Designing a minibinder against a DUF4369 domain-containing protein

The target is a DUF4369 domain-containing protein from Bacteroidota, or possibly one domain of it. The binding site consists mostly of strands, with neighboring loops and some helical surface.

Target sequence: MKKFAMLFCTALSVCCAYSQINFTGYLTDEKNDKLKDVTINVYDQNELISTEIVSKKFSYDLSVNTYYTLELVKDGFFTKRIAISTFGAKNSTEPFLFAVEMLMKQQGKDNLDTDFPSALIEYQKNKQCFSYNASYAKNIKKEQEEVLVNQNK

Starting minibinder, 86 residues: DNYTAELLITFYKLLYKVSSEDGKRPLTVIMNGGEGMTLKEAIERIEKKIEAVIEMIEEDPDAPESHLEVAKAALELIRELKRANQ

Folding the sequences together gives this model.
Amino acid sequence: MKKFAMLFCTALSVCCAYSQINFTGYLTDEKNDKLKDVTINVYDQNELISTEIVSKKFSYDLSVNTYYTLELVKDGFFTKRIAISTFGAKNSTEPFLFAVEMLMKQQGKDNLDTDFPSALIEYQKNKQCFSYNASYAKNIKKEQEEVLVNQNK
Amino acid sequence: DNYTAELLITFYKLLYKVSSEDGKRPLTVIMNGGEGMTLKEAIERIEKKIEAVIEMIEEDPDAPESHLEVAKAALELIRELKRANQ
Repeated sequence: MKKFAMLFCTALSVCCAYSQINFTGYLTDEKNDKLKDVTINVYDQNELISTEIVSKKFSYDLSVNTYYTLELVKDGFFTKRIAISTFGAKNSTEPFLFAVEMLMKQQGKDNLDTDFPSALIEYQKNKQCFSYNASYAKNIKKEQEEVLVNQNK
Repeated sequence: DNYTAELLITFYKLLYKVSSEDGKRPLTVIMNGGEGMTLKEAIERIEKKIEAVIEMIEEDPDAPESHLEVAKAALELIRELKRANQ
């Protein structure tokens, strides 16, 4: 009876491993030059689950029905955070392909610092694709402008 | 910012329609927005970004063929939007 219970649990673990979606992204700066030595921190909700230094691209198998944050860090660049909600997504053998741009810091305006994700990506079941949340992107820009105004007062 | 997000949403809708027929997933483009960017400027920036990604895929020996197919389909669609905006 114990051996059958262990086999059943093992089989369930294998089945859960097929509930993943590959996210592959190609990394460029604003001038469309490929990036090297980008640190990517992957969070499952609030838990850091991976830290990796990559060049040119990243590729991650992310589980369905959870919330991830990708944190992209490179010296001389603004840190970029991308929130990815996989709720409602179906398992797929085809990866989602991303083109991700990082912005280089420039002299005179390098103090804009916020921990909020700059983009929210979510799955839309009726369209069967991932897309930007446009309301989120608009709200983040407004909040950043308000922080800058308050700091200058 | 808002122009870039609206263009990406329109772009995804067009890619989704094409991908549903071929079973391919659309390309997602995450770019920094520019204040005061016109729609024409946003389309041109997205076109250039996709062209750069295609070059990176072609140089990548580990890239699956599906990446190039998705990126080239996205390039055709953004160029169609570019023509419609002229």

All structures and binding effects here are computed, and none has been tested by experiment. Each step makes one or more swaps in the parent sequence, meaning the best binder so far.

Problem: How does predicted binding shift, if at all, with Tyr16Glu/Val29Ile?

Solution: It hardly shifts, so the parent sequence stays. Binder Tyr16 rests against target Lys127, whereas Glu16 forms a salt bridge with it and a hydrogen bond to target Ser131. Binder Ile29 only grazes target Ala99, where valine packs, and binder His67 loses its hydrogen bond to target Tyr26. Gains and losses may cancel.

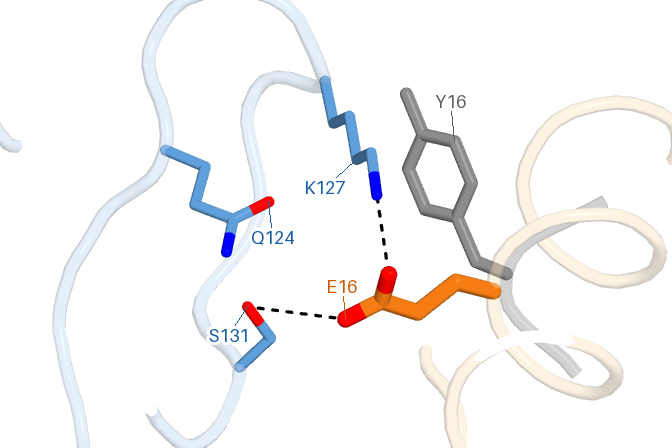
Tyr16Glu, with the old binder overlaid on the new pose, shows the old side chain in gray, the new in orange, and target Gln124, Lys127 and Ser131 in blue. These views use one predicted model apiece and draw its polar contacts as dashes; the discussion ignores those that don't recur across predictions.

Problem: Would Tyr16Arg be expected to bind more weakly than the parent sequence, or more strongly?

Solution: Probably neither, and the swap is dropped. Arginine replaces packing on target Lys127 with a nearby like charge. The pose shifts, bringing binder Ile9 onto target Ala137 and binder Tyr12 onto target Tyr132, which may offset any repulsion.

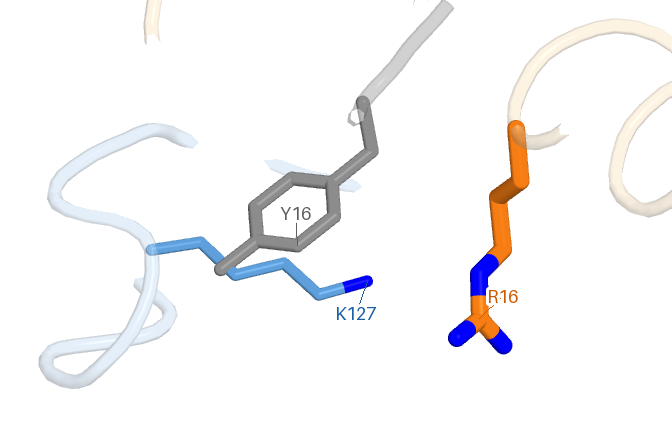
Tyr16Arg beside target Lys127, with the old binder overlaid on the new pose.

Problem: Is the Ile30Asn variant predicted to bind more strongly?

Solution: No, it is predicted to bind far more weakly. Ile30, in the binder's third strand, lies against target Ile82, Phe98 and Val100 and pairs its backbone with target Ala99 and Glu101. Asparagine holds none of these contacts, probably because its polar amide suits this hydrophobic patch poorly.

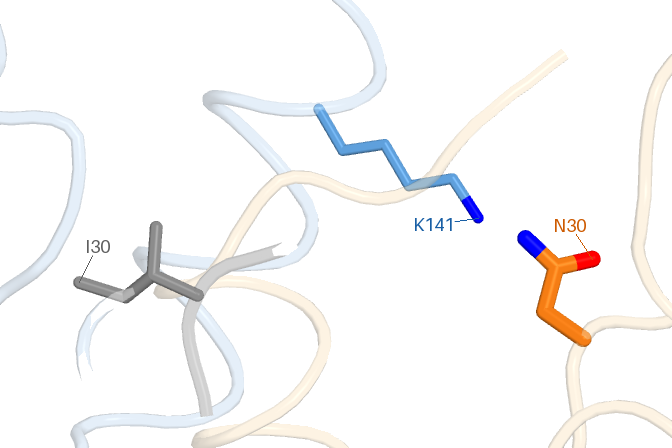
Ile30Asn and target Lys141, with the old binder overlaid on the new pose.

Problem: Is Ile9Gly/Val29Leu predicted to be the better binder here?

Solution: No, it is predicted comparable and is not kept. Ile9, in the binder's first strand, only brushes target Tyr132 and Ala134, so glycine has little contact to lose. Binder Leu29 meets target Ala99 more loosely than valine does, at no evident net cost.

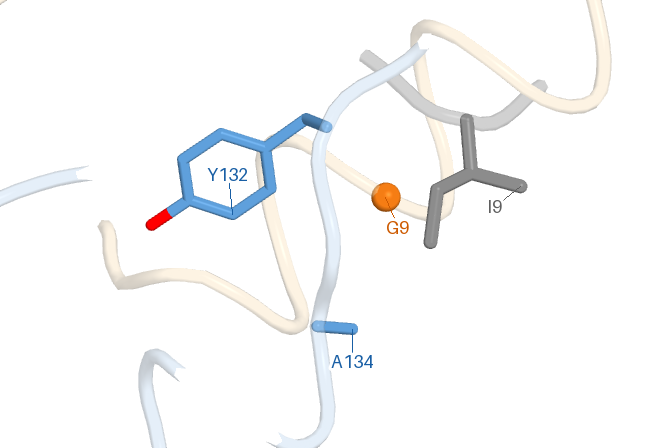
Ile9Gly with target Tyr132 and Ala134.

Problem: Rate Ile30Met for predicted binding: helps, hurts, or neutral?

Solution: Neutral, so isoleucine stays. Methionine preserves the backbone pairing and the packing against target Ile82, Phe98 and Val100, and also reaches target Ala119. Set beside asparagine, this suggests that hydrophobic character matters more here than exact shape.

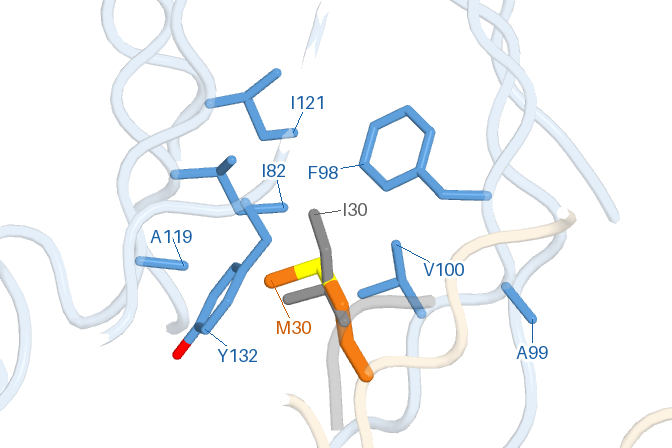
Ile30Met among target Ile82, Phe98, Ala99, Val100, Ala119, Ile121 and Tyr132.

Problem: How does modeled binding shift, if at all, with Arg25Asn?

Solution: It shifts sharply downward. Arg25, in the binder's third strand, lies along target Glu94, Pro95 and Phe96 and hydrogen bonds to the Glu94 backbone. Asparagine makes no lasting contact, and the binder takes a different pose. The shorter side chain probably cannot secure this end of the strand.

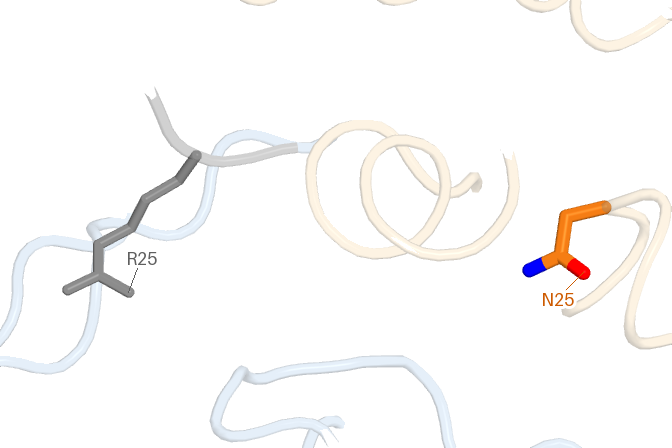
Arg25Asn, with the old binder overlaid on the new pose.

Problem: Would Val29Gln be expected to bind more weakly than the parent sequence, or more strongly?

Solution: Far more weakly, by prediction. Binder Val29 sits on target Ala99, but Gln29 lies against target Lys141 in a different pose. Since isoleucine and leucine are tolerated in paired swaps, polarity is a likelier cause than length alone.

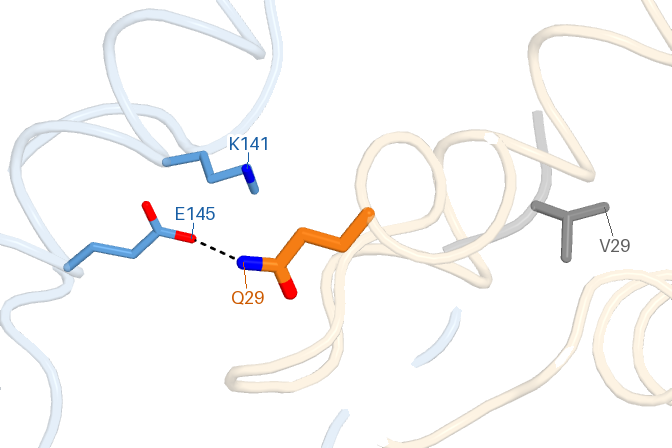
Val29Gln with target Lys141 and Glu145, the old binder overlaid on the new pose.

Problem: Is the Tyr12His variant predicted to bind more strongly?

Solution: Yes, its modeled binding is stronger, and it becomes the parent sequence. This binder loop position moves from target Ser131 to Tyr132 as the pose shifts, and binder Ile30 gains target Ala119. The smaller ring may let the binder settle better, though binder Leu8 loses target Tyr132, so the contacts explain the gain only partly.

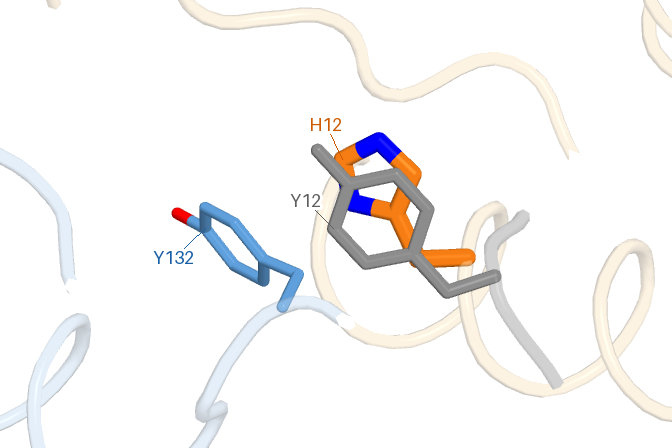
Tyr12His beside target Tyr132, with the old binder overlaid on the new pose.

Problem: Is Leu27Ala/Asn32Tyr predicted to be the better binder here?

Solution: No, it is predicted far worse. In the binder's third strand, Leu27 covers target Leu97 and Phe98, while Asn32 hydrogen bonds to target Lys80 and Glu101 and touches Leu103. Neither replacement holds a stable contact. Alanine may be too small and tyrosine too bulky, but this step cannot separate their effects.

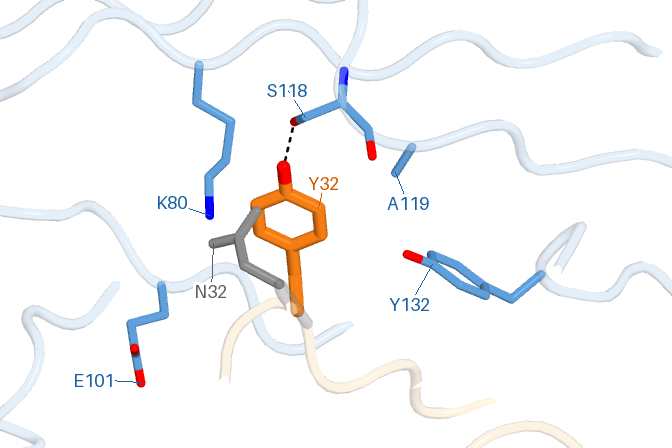
Asn32Tyr with target Lys80, Glu101, Ser118, Ala119 and Tyr132, the old binder overlaid on the new pose.

Problem: Rate Asp60Trp for predicted binding: helps, hurts, or neutral?

Solution: It hurts. Asp60, in a binder loop, forms a salt bridge with target Lys57 and a hydrogen bond with target Tyr26. Tryptophan leans on both residues but makes neither polar interaction, suggesting that bulk is a poor substitute for the carboxylate.

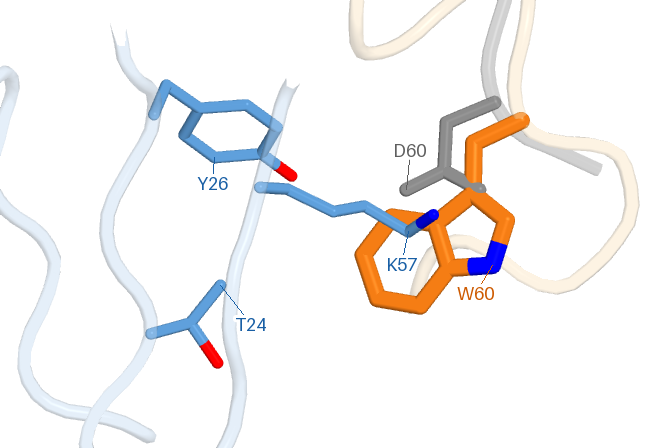
Asp60Trp with target Thr24, Tyr26 and Lys57.

Problem: How does predicted binding shift, if at all, with Val29Phe?

Solution: It shifts downward. Phenylalanine still rests on target Ala99, but binder Ile30 loses target Ala119 and binder Ala52 loses target Asn32. The ring may crowd a space better suited to an aliphatic side chain, and new salt bridges to target Lys34 and Lys56 do not compensate.

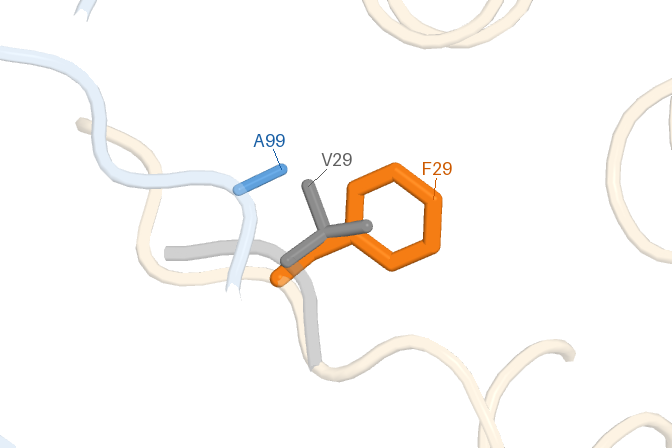
Val29Phe beside target Ala99.

Problem: Would Gly33Arg be expected to bind more weakly than the parent sequence, or more strongly?

Solution: Probably neither, so glycine stays. Gly33, in a binder loop, skims target Lys141. Arginine extends to target Gln144, Glu145 and Leu148 as well, but all these contacts are glancing and seem to add little.

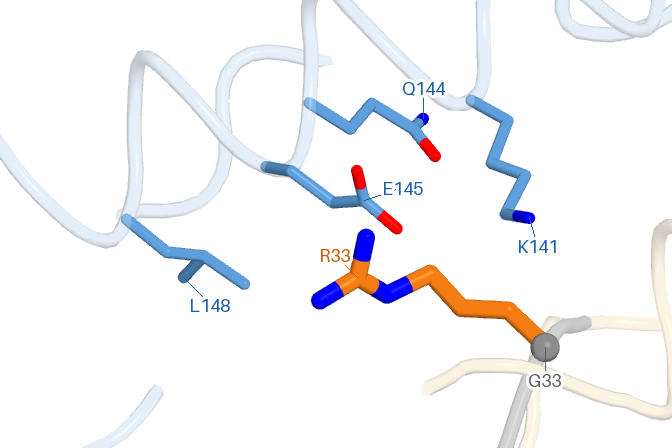
Gly33Arg with target Lys141, Gln144, Glu145 and Leu148.

Problem: Is the Met31Asn variant predicted to bind more strongly?

Solution: No, its modeled binding is weaker. Both side chains meet target Glu101 from the binder's third strand, so the direct contact does not explain the drop. Binder Ala52 loses target Asn32 and binder His67 loses target Pro95, so methionine may help position the binder's helices.

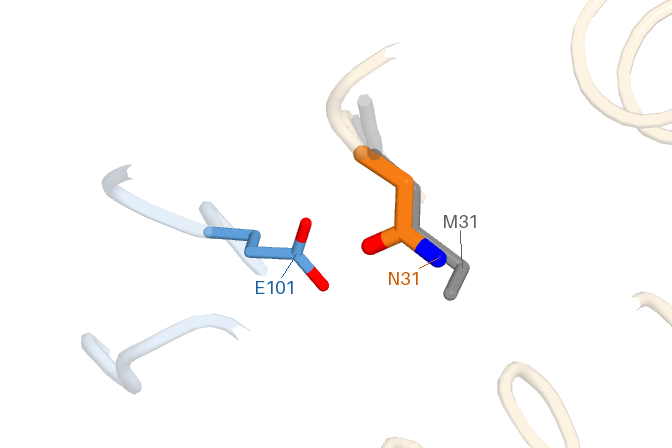
Met31Asn beside target Glu101.

Problem: Is Pro64Val predicted to be the better binder here?

Solution: No, it is predicted comparable and is set aside. Pro64, in a binder loop, has no persistent target contact, and valine only just reaches target Pro95. The position appears peripheral.

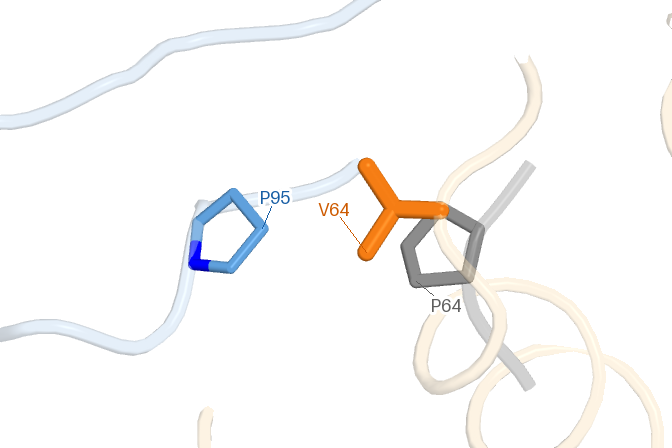
Pro64Val beside target Pro95.

Problem: Rate Ala52Thr for predicted binding: helps, hurts, or neutral?

Solution: Neutral, so alanine stays. Either residue rests against target Asn32 from the binder's first helix, and the added hydroxyl finds no hydrogen bond on the target. Binder Tyr16 trades target Lys127 and Cys129 for Tyr132, with no evident net benefit.

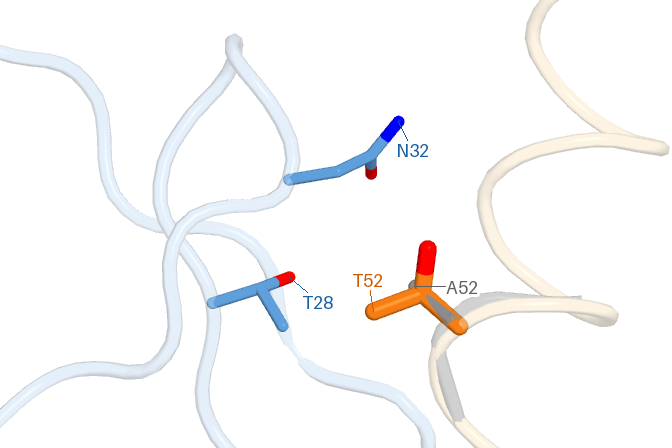
Ala52Thr with target Thr28 and Asn32.

Problem: How does modeled binding shift, if at all, with Pro26Ser?

Solution: It shifts upward, and Ser26 joins His12 in the parent sequence. Pro26, in the binder's third strand, scarcely meets target Leu97, whereas serine makes a backbone-to-backbone hydrogen bond with it. Proline lacks an amide hydrogen and constrains the backbone, so replacing it probably eases strand pairing. In the shifted pose, binder Glu6 forms a salt bridge with target Lys127 and binder Leu8 settles on target Tyr132 and Lys138, while binder His12 and Tyr16 give up contacts.

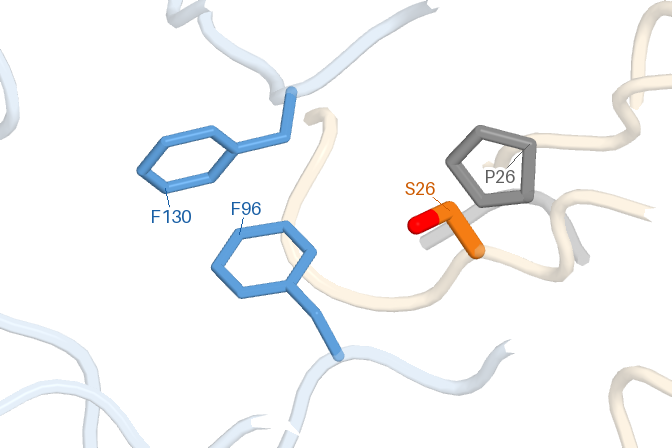
Pro26Ser with target Phe96 and Phe130.

Problem: Would Lys13Val/Lys17Phe be expected to bind more weakly than the parent sequence, or more strongly?

Solution: More strongly, by prediction, and both swaps in the binder's second strand are kept. Binder Lys17 packs against target Ser131 and Tyr132 but puts its charge near target Lys127. Phenylalanine packs against all three and target Cys129. Binder Val13 stays on target Ser118 without lysine's hydrogen bond to that backbone, and binder His12 gains target Ile140. Less repulsion and broader packing are plausible causes, though neither swap is tested alone.

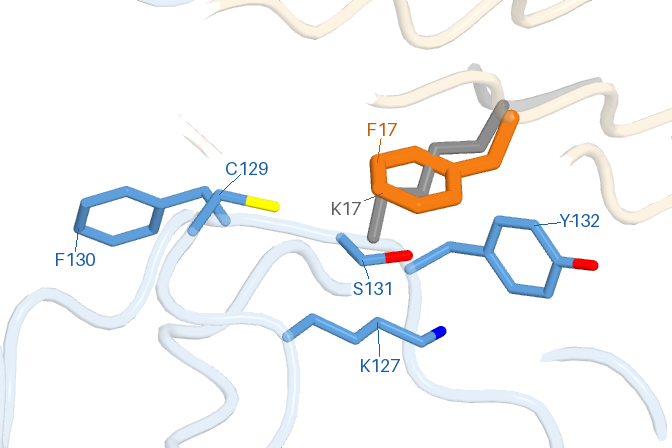
Lys17Phe with target Lys127, Cys129, Phe130, Ser131 and Tyr132.

The best design overall carries Tyr12His/Lys13Val/Lys17Phe/Pro26Ser. It is predicted to bind far better than the start, and its interface is modeled with confidence.

Final sequence: DNYTAELLITFHVLLYFVSSEDGKRSLTVIMNGGEGMTLKEAIERIEKKIEAVIEMIEEDPDAPESHLEVAKAALELIRELKRANQ

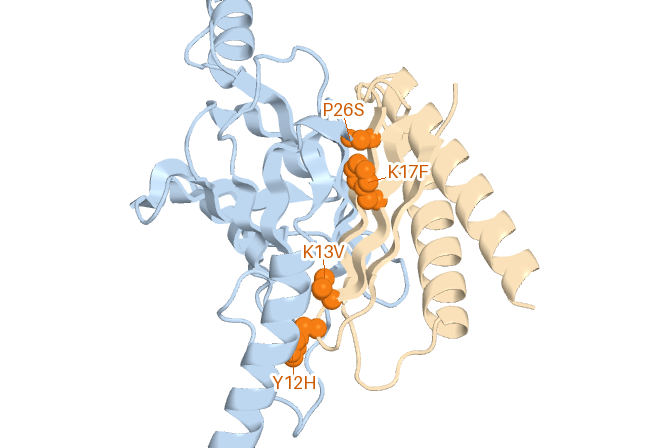
The final complex, with the target pale blue, the binder pale orange, and side chains that differ from the start as orange spheres.

The predictions favor a binder strand that pairs with target Leu97, Ala99 and Glu101, here through the backbones of binder Thr28 and Ile30. Along that strand they favor isoleucine or methionine at 30, an aliphatic residue at 29, methionine over asparagine at 31, serine over proline at 26, and keeping Leu27 and Asn32 as a pair. Arginine is preferred to asparagine at 25, although neither Arg25 nor Ser26 is among the final binder's main contacts.

Around the strand, the predictions favor a carboxylate at binder position 60, facing target Tyr26 and Lys57, along with histidine at binder position 12 and the nonpolar pair Val13 and Phe17. Binder Arg45 and Lys49 form salt bridges with target Glu101, but no step tests them. The models argue against polar amides in place of the strand's hydrophobic residues, an aromatic ring facing target Ala99, and trading the salt bridge to target Lys57 for bulk.